# Designing a minibinder against a PqqD family protein

The target was the PqqD family protein, HPr-rel-A system, from Neptunomonas qingdaonensis.

Target sequence: MCLINMVDDSSSVFYSSVINMSTALVSIFDDMAVVHEPECDKVRVLSKSVVTVLDYLNRGNKAEDQMLELIGKYCLSLSVHEKNQDESKAYLQHLIEQGIIKKLHDSL

Starting binder: PSEEEKLRKKFIKLAERIVDFLQEDLKKRGKRFSDEAKEEFIEELAEALEKGEEDLDKTFHLPVVDV

Co-folded model of the target and the binder:
Amino acid sequence: MCLINMVDDSSSVFYSSVINMSTALVSIFDDMAVVHEPECDKVRVLSKSVVTVLDYLNRGNKAEDQMLELIGKYCLSLSVHEKNQDESKAYLQHLIEQGIIKKLHDSL
Amino acid sequence: PSEEEKLRKKFIKLAERIVDFLQEDLKKRGKRFSDEAKEEFIEELAEALEKGEEDLDKTFHLPVVDV
């Protein structure tokens, strides 16, 4: 069970992949990936790091702290000692704006 | 041939392979690449792959028509 039902939904912000990585067709080339969802007239060019994050999301939705940790680790190569979350938050917002990650709320 | 031309040819070949791969899915859906747009799409995709550092996280619409 990756998502918990909560009474106070204002404290429950989760993120999911817009791309269904279980069915997506992925071709990896060096540090890049081409990702295509069947039955869709789109293809995406993503970093290999973003694909890694999407694979984690395919296993279950992630809370904001988990998302920032994943982005910091895989997309920004931040060490445990580099705890500046501002860059990770900006990158997460970028992925949301590109329509790759979706922010989930209980009221939606 | 220049190093730039060798690199460009590499990414054009890569884009062609990707298009060939996508055609299998399109055939299942009764679709194909538009003849008029296919070469331009290959060039656009190849350019994005070559410039990856600057153009990552980009979505391309496939220029398809019904069969």

All structures and effects described here were computed, not measured by experiment.

## The binder's strand and neighbouring helices

The first variant combined L49W and K58V. In the binder's second helix, L49 grazed target M32, V34 and V45, while K58 in its strand shared a backbone hydrogen bond with target V45. The variant was predicted to lower affinity relative to the starting design, which remained the current lead. W49 settled against target M32 and V45, and V58 kept the backbone bond. The cost may have arisen elsewhere, since binder R29 lost its salt bridge to target D41.

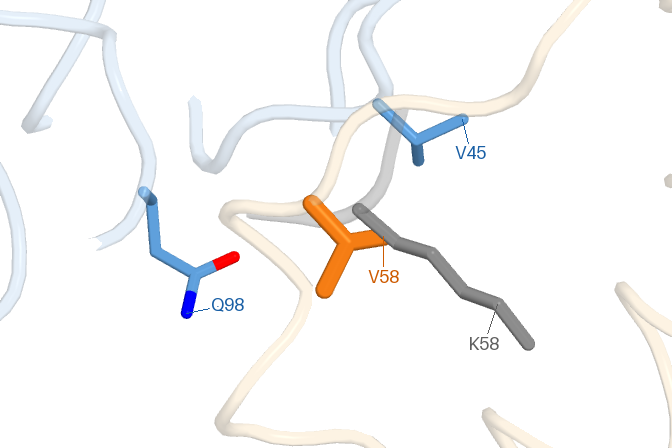
K58V beside target V45 and Q98, with the old side chain gray, the new one orange and target residues blue. Here and below, any dashes link polar atoms that lie close in one sampled model; the description keeps to bonds found in a majority of the models.

Next came F21W, F41L and D57I. Binder F21 rested on target L25, F41 brushed target V43, and D57 lay against target L46 and I100 while hydrogen-bonding to H94. Predicted recognition of the target was poorer than in the current lead. Yet W21 spread over target L25, V26, S27 and V34, and I57 met target L46, L95, Q98 and I100. L41 made no lasting contact, so removing the phenylalanine may have loosened the binder's own core.

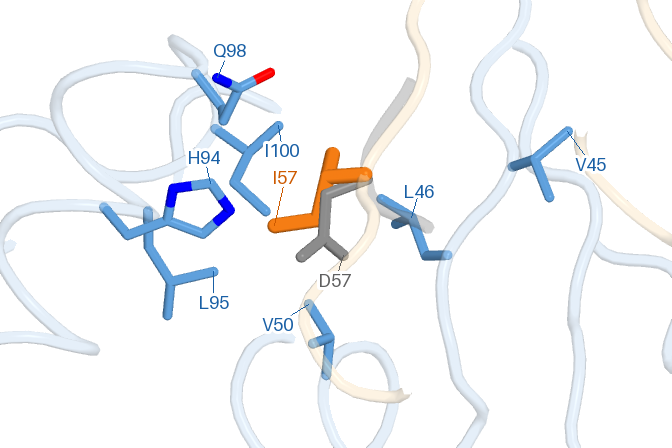
D57I among target L46, H94, L95, Q98 and I100.

L14M, L45D and G52P replaced a leucine resting on target F29, a leucine skimming target V45 and a loop glycine just reaching target M32. Modelled binding was far worse than that of the current lead. No reliable arrangement of the complex emerged. A charge in place of a hydrophobic helix residue, or a rigid proline in place of glycine, could have disturbed the fold.

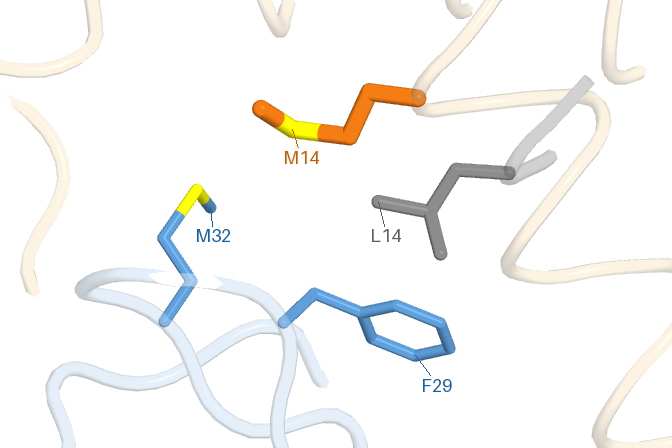
L14M near target F29 and M32.

F11R and F60R exchanged two binder rings for arginines. F11 had no consistent partner, whereas F60 paired its backbone with target V43 and covered V43 and V45. If these replacements were made, binding would probably be severely compromised. The binder could not be placed with confidence, but a charged side chain seems a poor match for two valines.

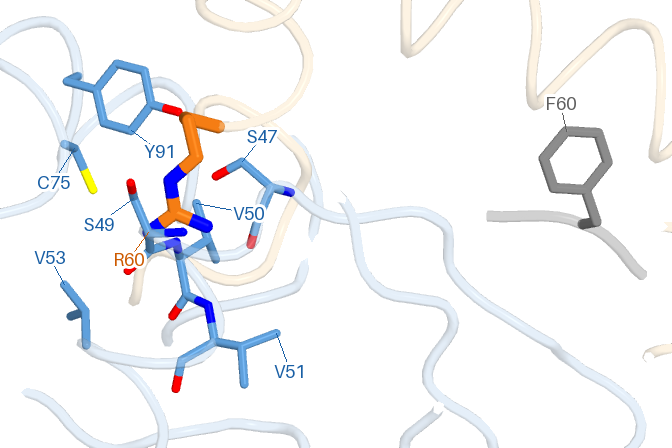
F60R, overlaid on the earlier design's pose, with target S47, V50, V53 and Y91.

Another variant carried L14M, R29N and K58Y. Binder L14 touched target F29, and K58 bonded to target V45. R29 leaned on target E39, hydrogen-bonded to the C40 backbone and formed a salt bridge with D41. This combination was computed to weaken affinity. Its pose was uncertain, though losing a positive charge beside an acidic stretch of the target is a plausible cause.

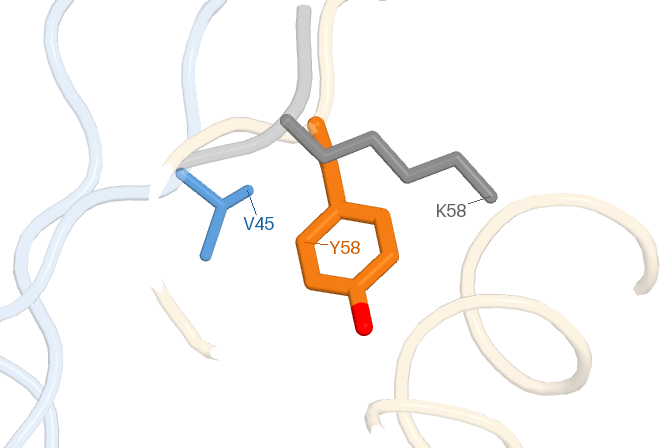
K58Y next to target V45.

L56V, H61D and L62K altered both ends of the binder's strand. L56 brushed target V45, H61 touched target K42, and L62 lay along target D41, K42 and V43, with a backbone bond to D41. Recognition was predicted to be far poorer than in the current lead. There was no dependable pose to explain why, although lysine may be ill suited to the spot beside target K42 and V43.

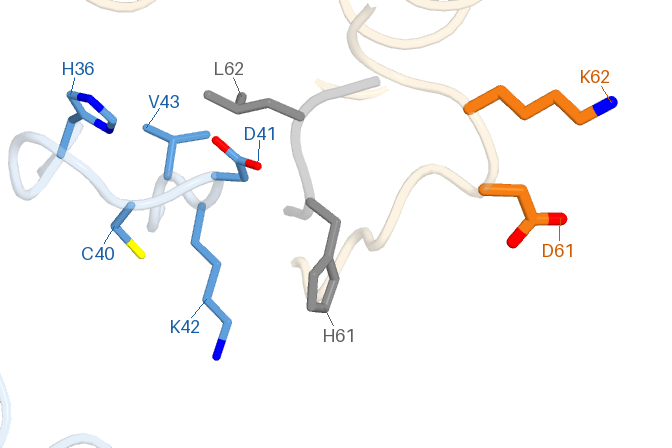
L62K and H61D, overlaid on the earlier design's pose, near target D41, K42 and V43.

I18M, F41K and D57S followed. Binder I18 sat on target V34, F41 grazed target V43, and D57 met target L46, H94 and I100. Computed binding fell far below that of the current lead. The binder's position was again unresolved. One suspect is the lysine at binder position 41, which put a charge where a ring may have supported the helices.

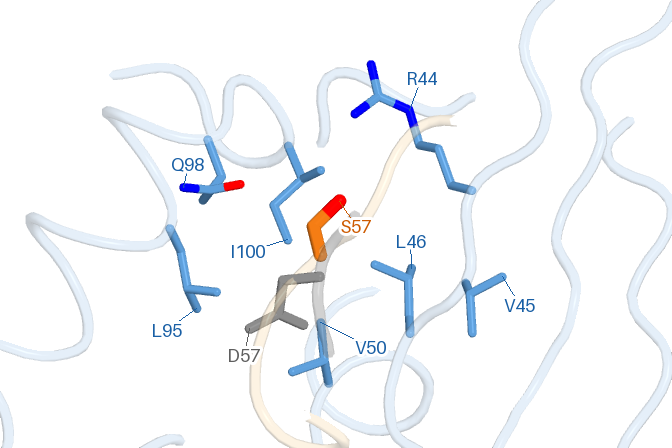
D57S near target L46, L95, Q98 and I100.

## Around target L25 and H36, and the patch at L46

L14D, L22Y and T59S changed binder residues that touched, respectively, target F29, target H36, and target K42 and R44. With these replacements, binding would probably be about the same. D14 still met target F29, and Y22 reached target L25 as well as H36, while S59 lost threonine's hydrogen bond to target R44. Gains and losses may have cancelled, and the replacements were not kept.

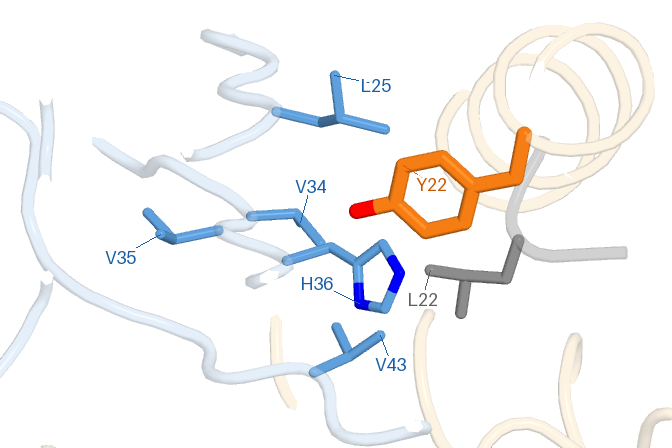
L22Y beside target L25, V34 and H36.

R29I and D57M removed two binder charges, the arginine bridging to target D41 and the aspartate bonded to target H94. The pair was predicted to reduce affinity. M57 nestled among target L46, Y91, H94, L95 and Q98, but I29 retained only the contact with target E39. Losing arginine's polar interactions may have outweighed the extra packing.

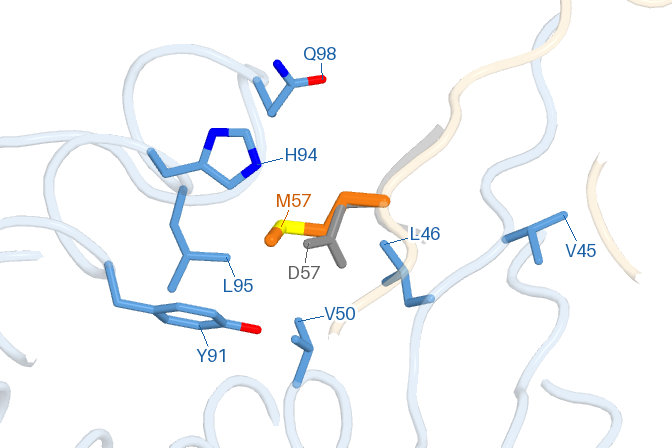
D57M among target L46, Y91, H94, L95 and Q98.

D25N, L45I and E54M came together. Binder D25 hydrogen-bonded to target H36, L45 skimmed target V45, and E54 had no regular partner. Modelled recognition roughly equalled that of the current lead, which stayed in place. N25 kept the hydrogen bond and added target L25, suggesting that this bond needed no negative charge. M54 reached target V45, while I45 made no lasting contact.

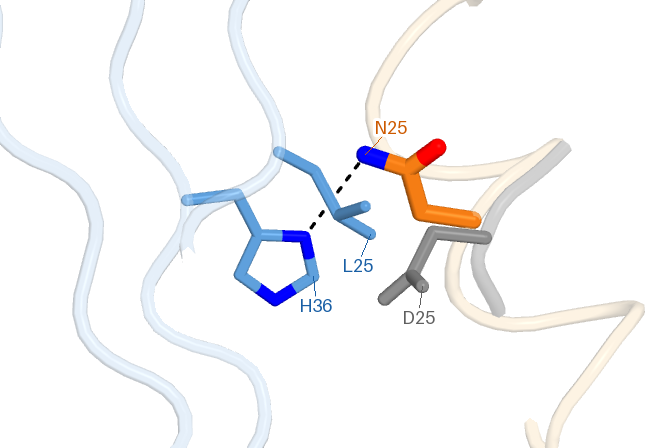
D25N with target L25 and H36, the old binder overlaid on the new pose.

L14A and F21W shrank the binder side chain on target F29 and enlarged the one on target L25. Predicted binding was far better than that of the current lead, and both replacements were carried forward. A14 still touched target F29, while W21 stretched across target L25, V26, S27 and H36. The broad indole ring likely helped by covering more of the target's sheet. F21W had also appeared in a losing variant, however, so the accompanying replacements evidently mattered.

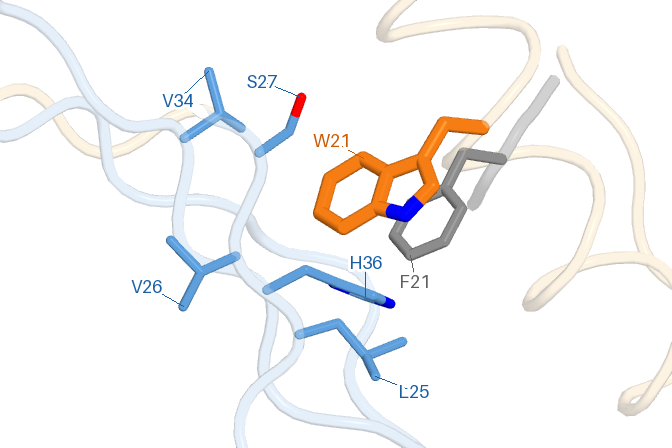
F21W against target L25, V26, S27, V34 and H36.

On this new lead came A14L, D25N and D57V. Binder A14 touched target F29, and D25 met target L25 and H36. D57 now formed a salt bridge with target R44 and touched Q98 and I100. If these replacements were made, binding would probably improve, so this variant became the current lead. L14 and N25 kept the same partners, V57 fitted against target L46, L95, Q98 and I100, and binder R17 engaged target F29 and D30. A compact hydrophobic residue plausibly suits the largely nonpolar patch around target L46, though valine was never tested alone.

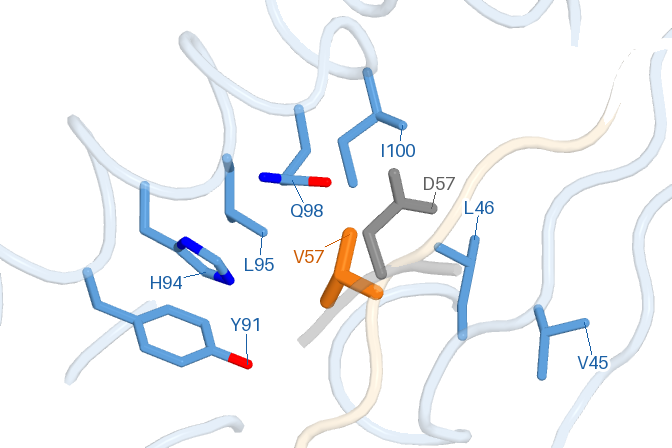
D57V among target L46, L95, Q98 and I100.

## The first helix, the strand and the target's acidic loops

K9E and E24K reversed two binder charges with no persistent target contact, while K58F replaced the residue whose backbone bonded to target V45. The variant was predicted to roughly preserve affinity and was not adopted. E9 and K24 stayed off the interface, and F58 kept the bond while leaning on target V45. Backbone pairing needs no particular side chain, which may explain the tolerance here.

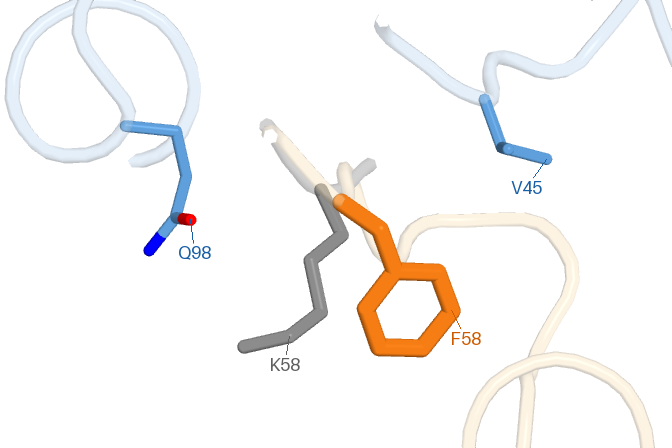
K58F near target V45 and Q98.

R17L, L22Y and F60Y were tried next. Binder R17 engaged target F29 and D30, L22 touched target H36 and V43, and F60 covered target V43 and V45. Computed recognition was far poorer than in the current lead. L17 lost touch with the target, and Y60 kept its backbone bond but no longer rested on target V43. Y22 gained target L25 and V34, while binder W21 lost target F29, V34 and H36. Since L22Y had been tolerated earlier alongside F21, crowding of the larger tryptophan is one possible cause, as is the missing salt bridge.

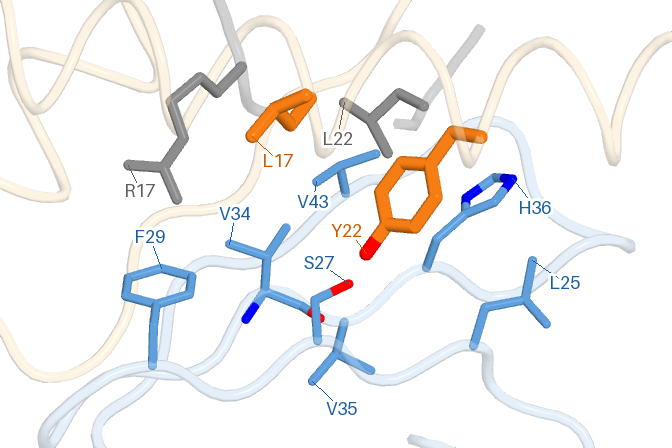
L22Y and R17L with target L25, F29, V34, H36 and V43.

L26Q and D55E replaced a binder leucine on target H36 and a loop aspartate on target Y91. Modelled binding was worse than that of the current lead. Q26 hydrogen-bonded to target H36, and E55 kept target Y91 while adding a backbone hydrogen bond to H94. Polar groups must shed water to pair up, so the new bonds perhaps failed to repay the loss of leucine's packing.

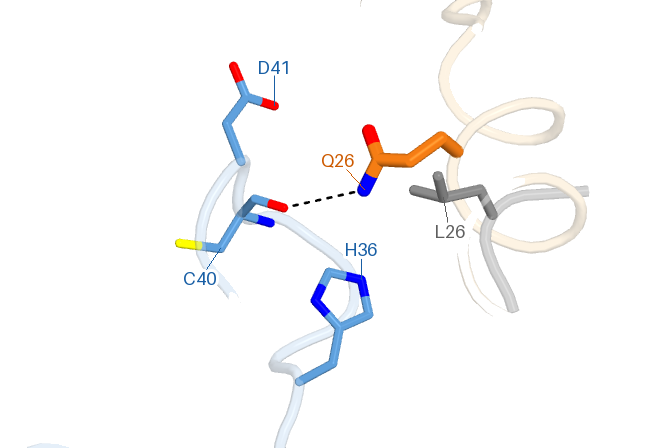
L26Q beside target H36, C40 and D41.

L14Y, R29E and L49A affected both binder helices. L14 rested on target F29, R29 touched target P38 and now formed its salt bridge with E39, and L49 met target M32. With these replacements, binding would probably be badly compromised. Y14 gained a hydrogen bond to target D30, but A49 lost contact. E29 bonded to the backbone of target E39 while bringing two negative charges together. Repulsion and lost packing may both have contributed.

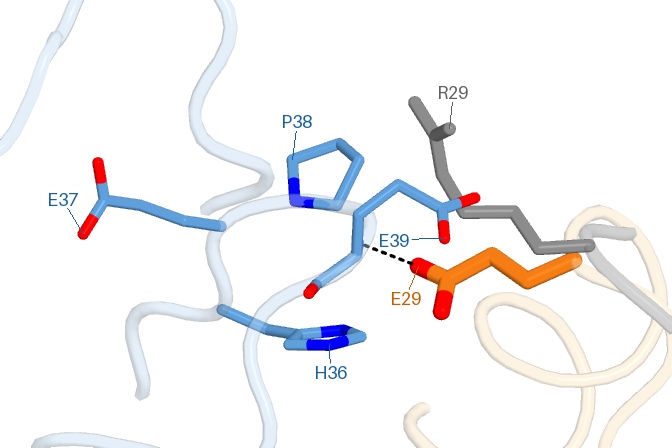
R29E near target H36, E37, P38 and E39.

W21F and H61E replaced the binder tryptophan spanning target L25, V26, S27, F29, V34 and H36, and a histidine that brushed target D41 and K42. The variant was predicted to lower affinity sharply. F21 reached only target L25, E61 lay against target K42, and binder R17 lost target F29 and D30. The shrunken footprint again pointed to tryptophan's importance, although H61E may have shared the blame.

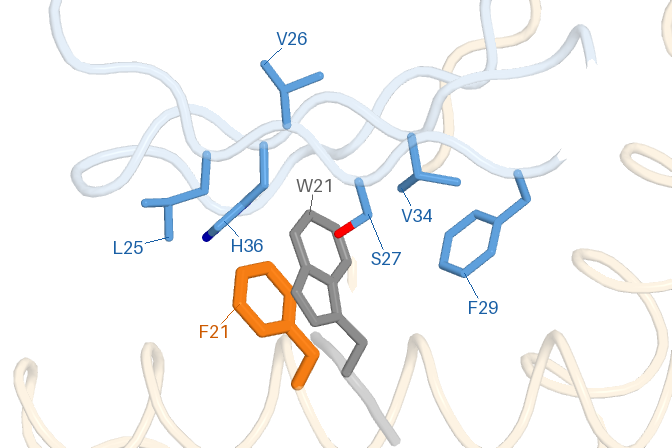
W21F against target L25, V26, S27, F29, V34 and H36.

## What this target wants from a binder

The best design carried F21W, D25N and D57V, with binder position 14 back at leucine. Its interface was modelled with confidence, and it was predicted to bind far better than the starting design.

Final binder: PSEEEKLRKKFIKLAERIVDWLQENLKKRGKRFSDEAKEEFIEELAEALEKGEEDLVKTFHLPVVDV

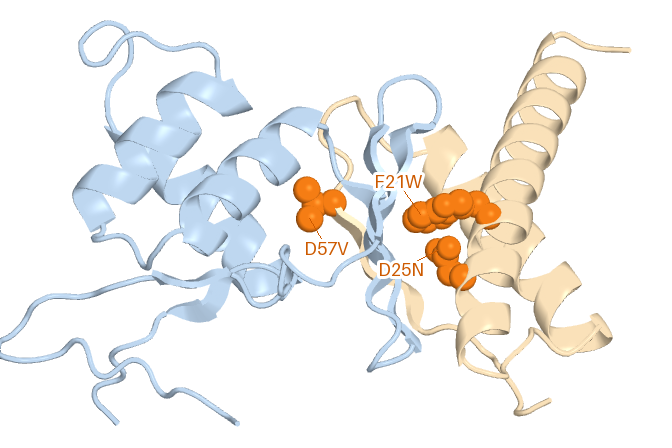
The final complex, with the target pale blue, the binder pale orange and the side chains that differ from the start as orange spheres.

Because replacements always came in groups, the lessons for single positions are inferences. On the binder's first helix, the predictions favor tryptophan at 21, spread over the target's sheet around L25 and V34, with aliphatic residues at 18, 22 and 26. Position 25 suits a hydrogen-bonding partner for target H36, such as asparagine. Arginines at 17 and 29 complement target D30 and E39, while position 14 appears fairly tolerant.

Along the binder's strand, the predictions favor backbone pairing of positions 58, 60 and 62 with target V45, V43 and D41. They also favor keeping binder F60 and L62, and placing a compact hydrophobic residue at 57 against target L46, L95 and I100.

They argue against charges at binder positions 41, 45, 60 and 62, against giving up either arginine, and against shrinking or crowding W21. Extra contacts alone were a poor guide, as several variants gained packing or hydrogen bonds and were still predicted to bind less well.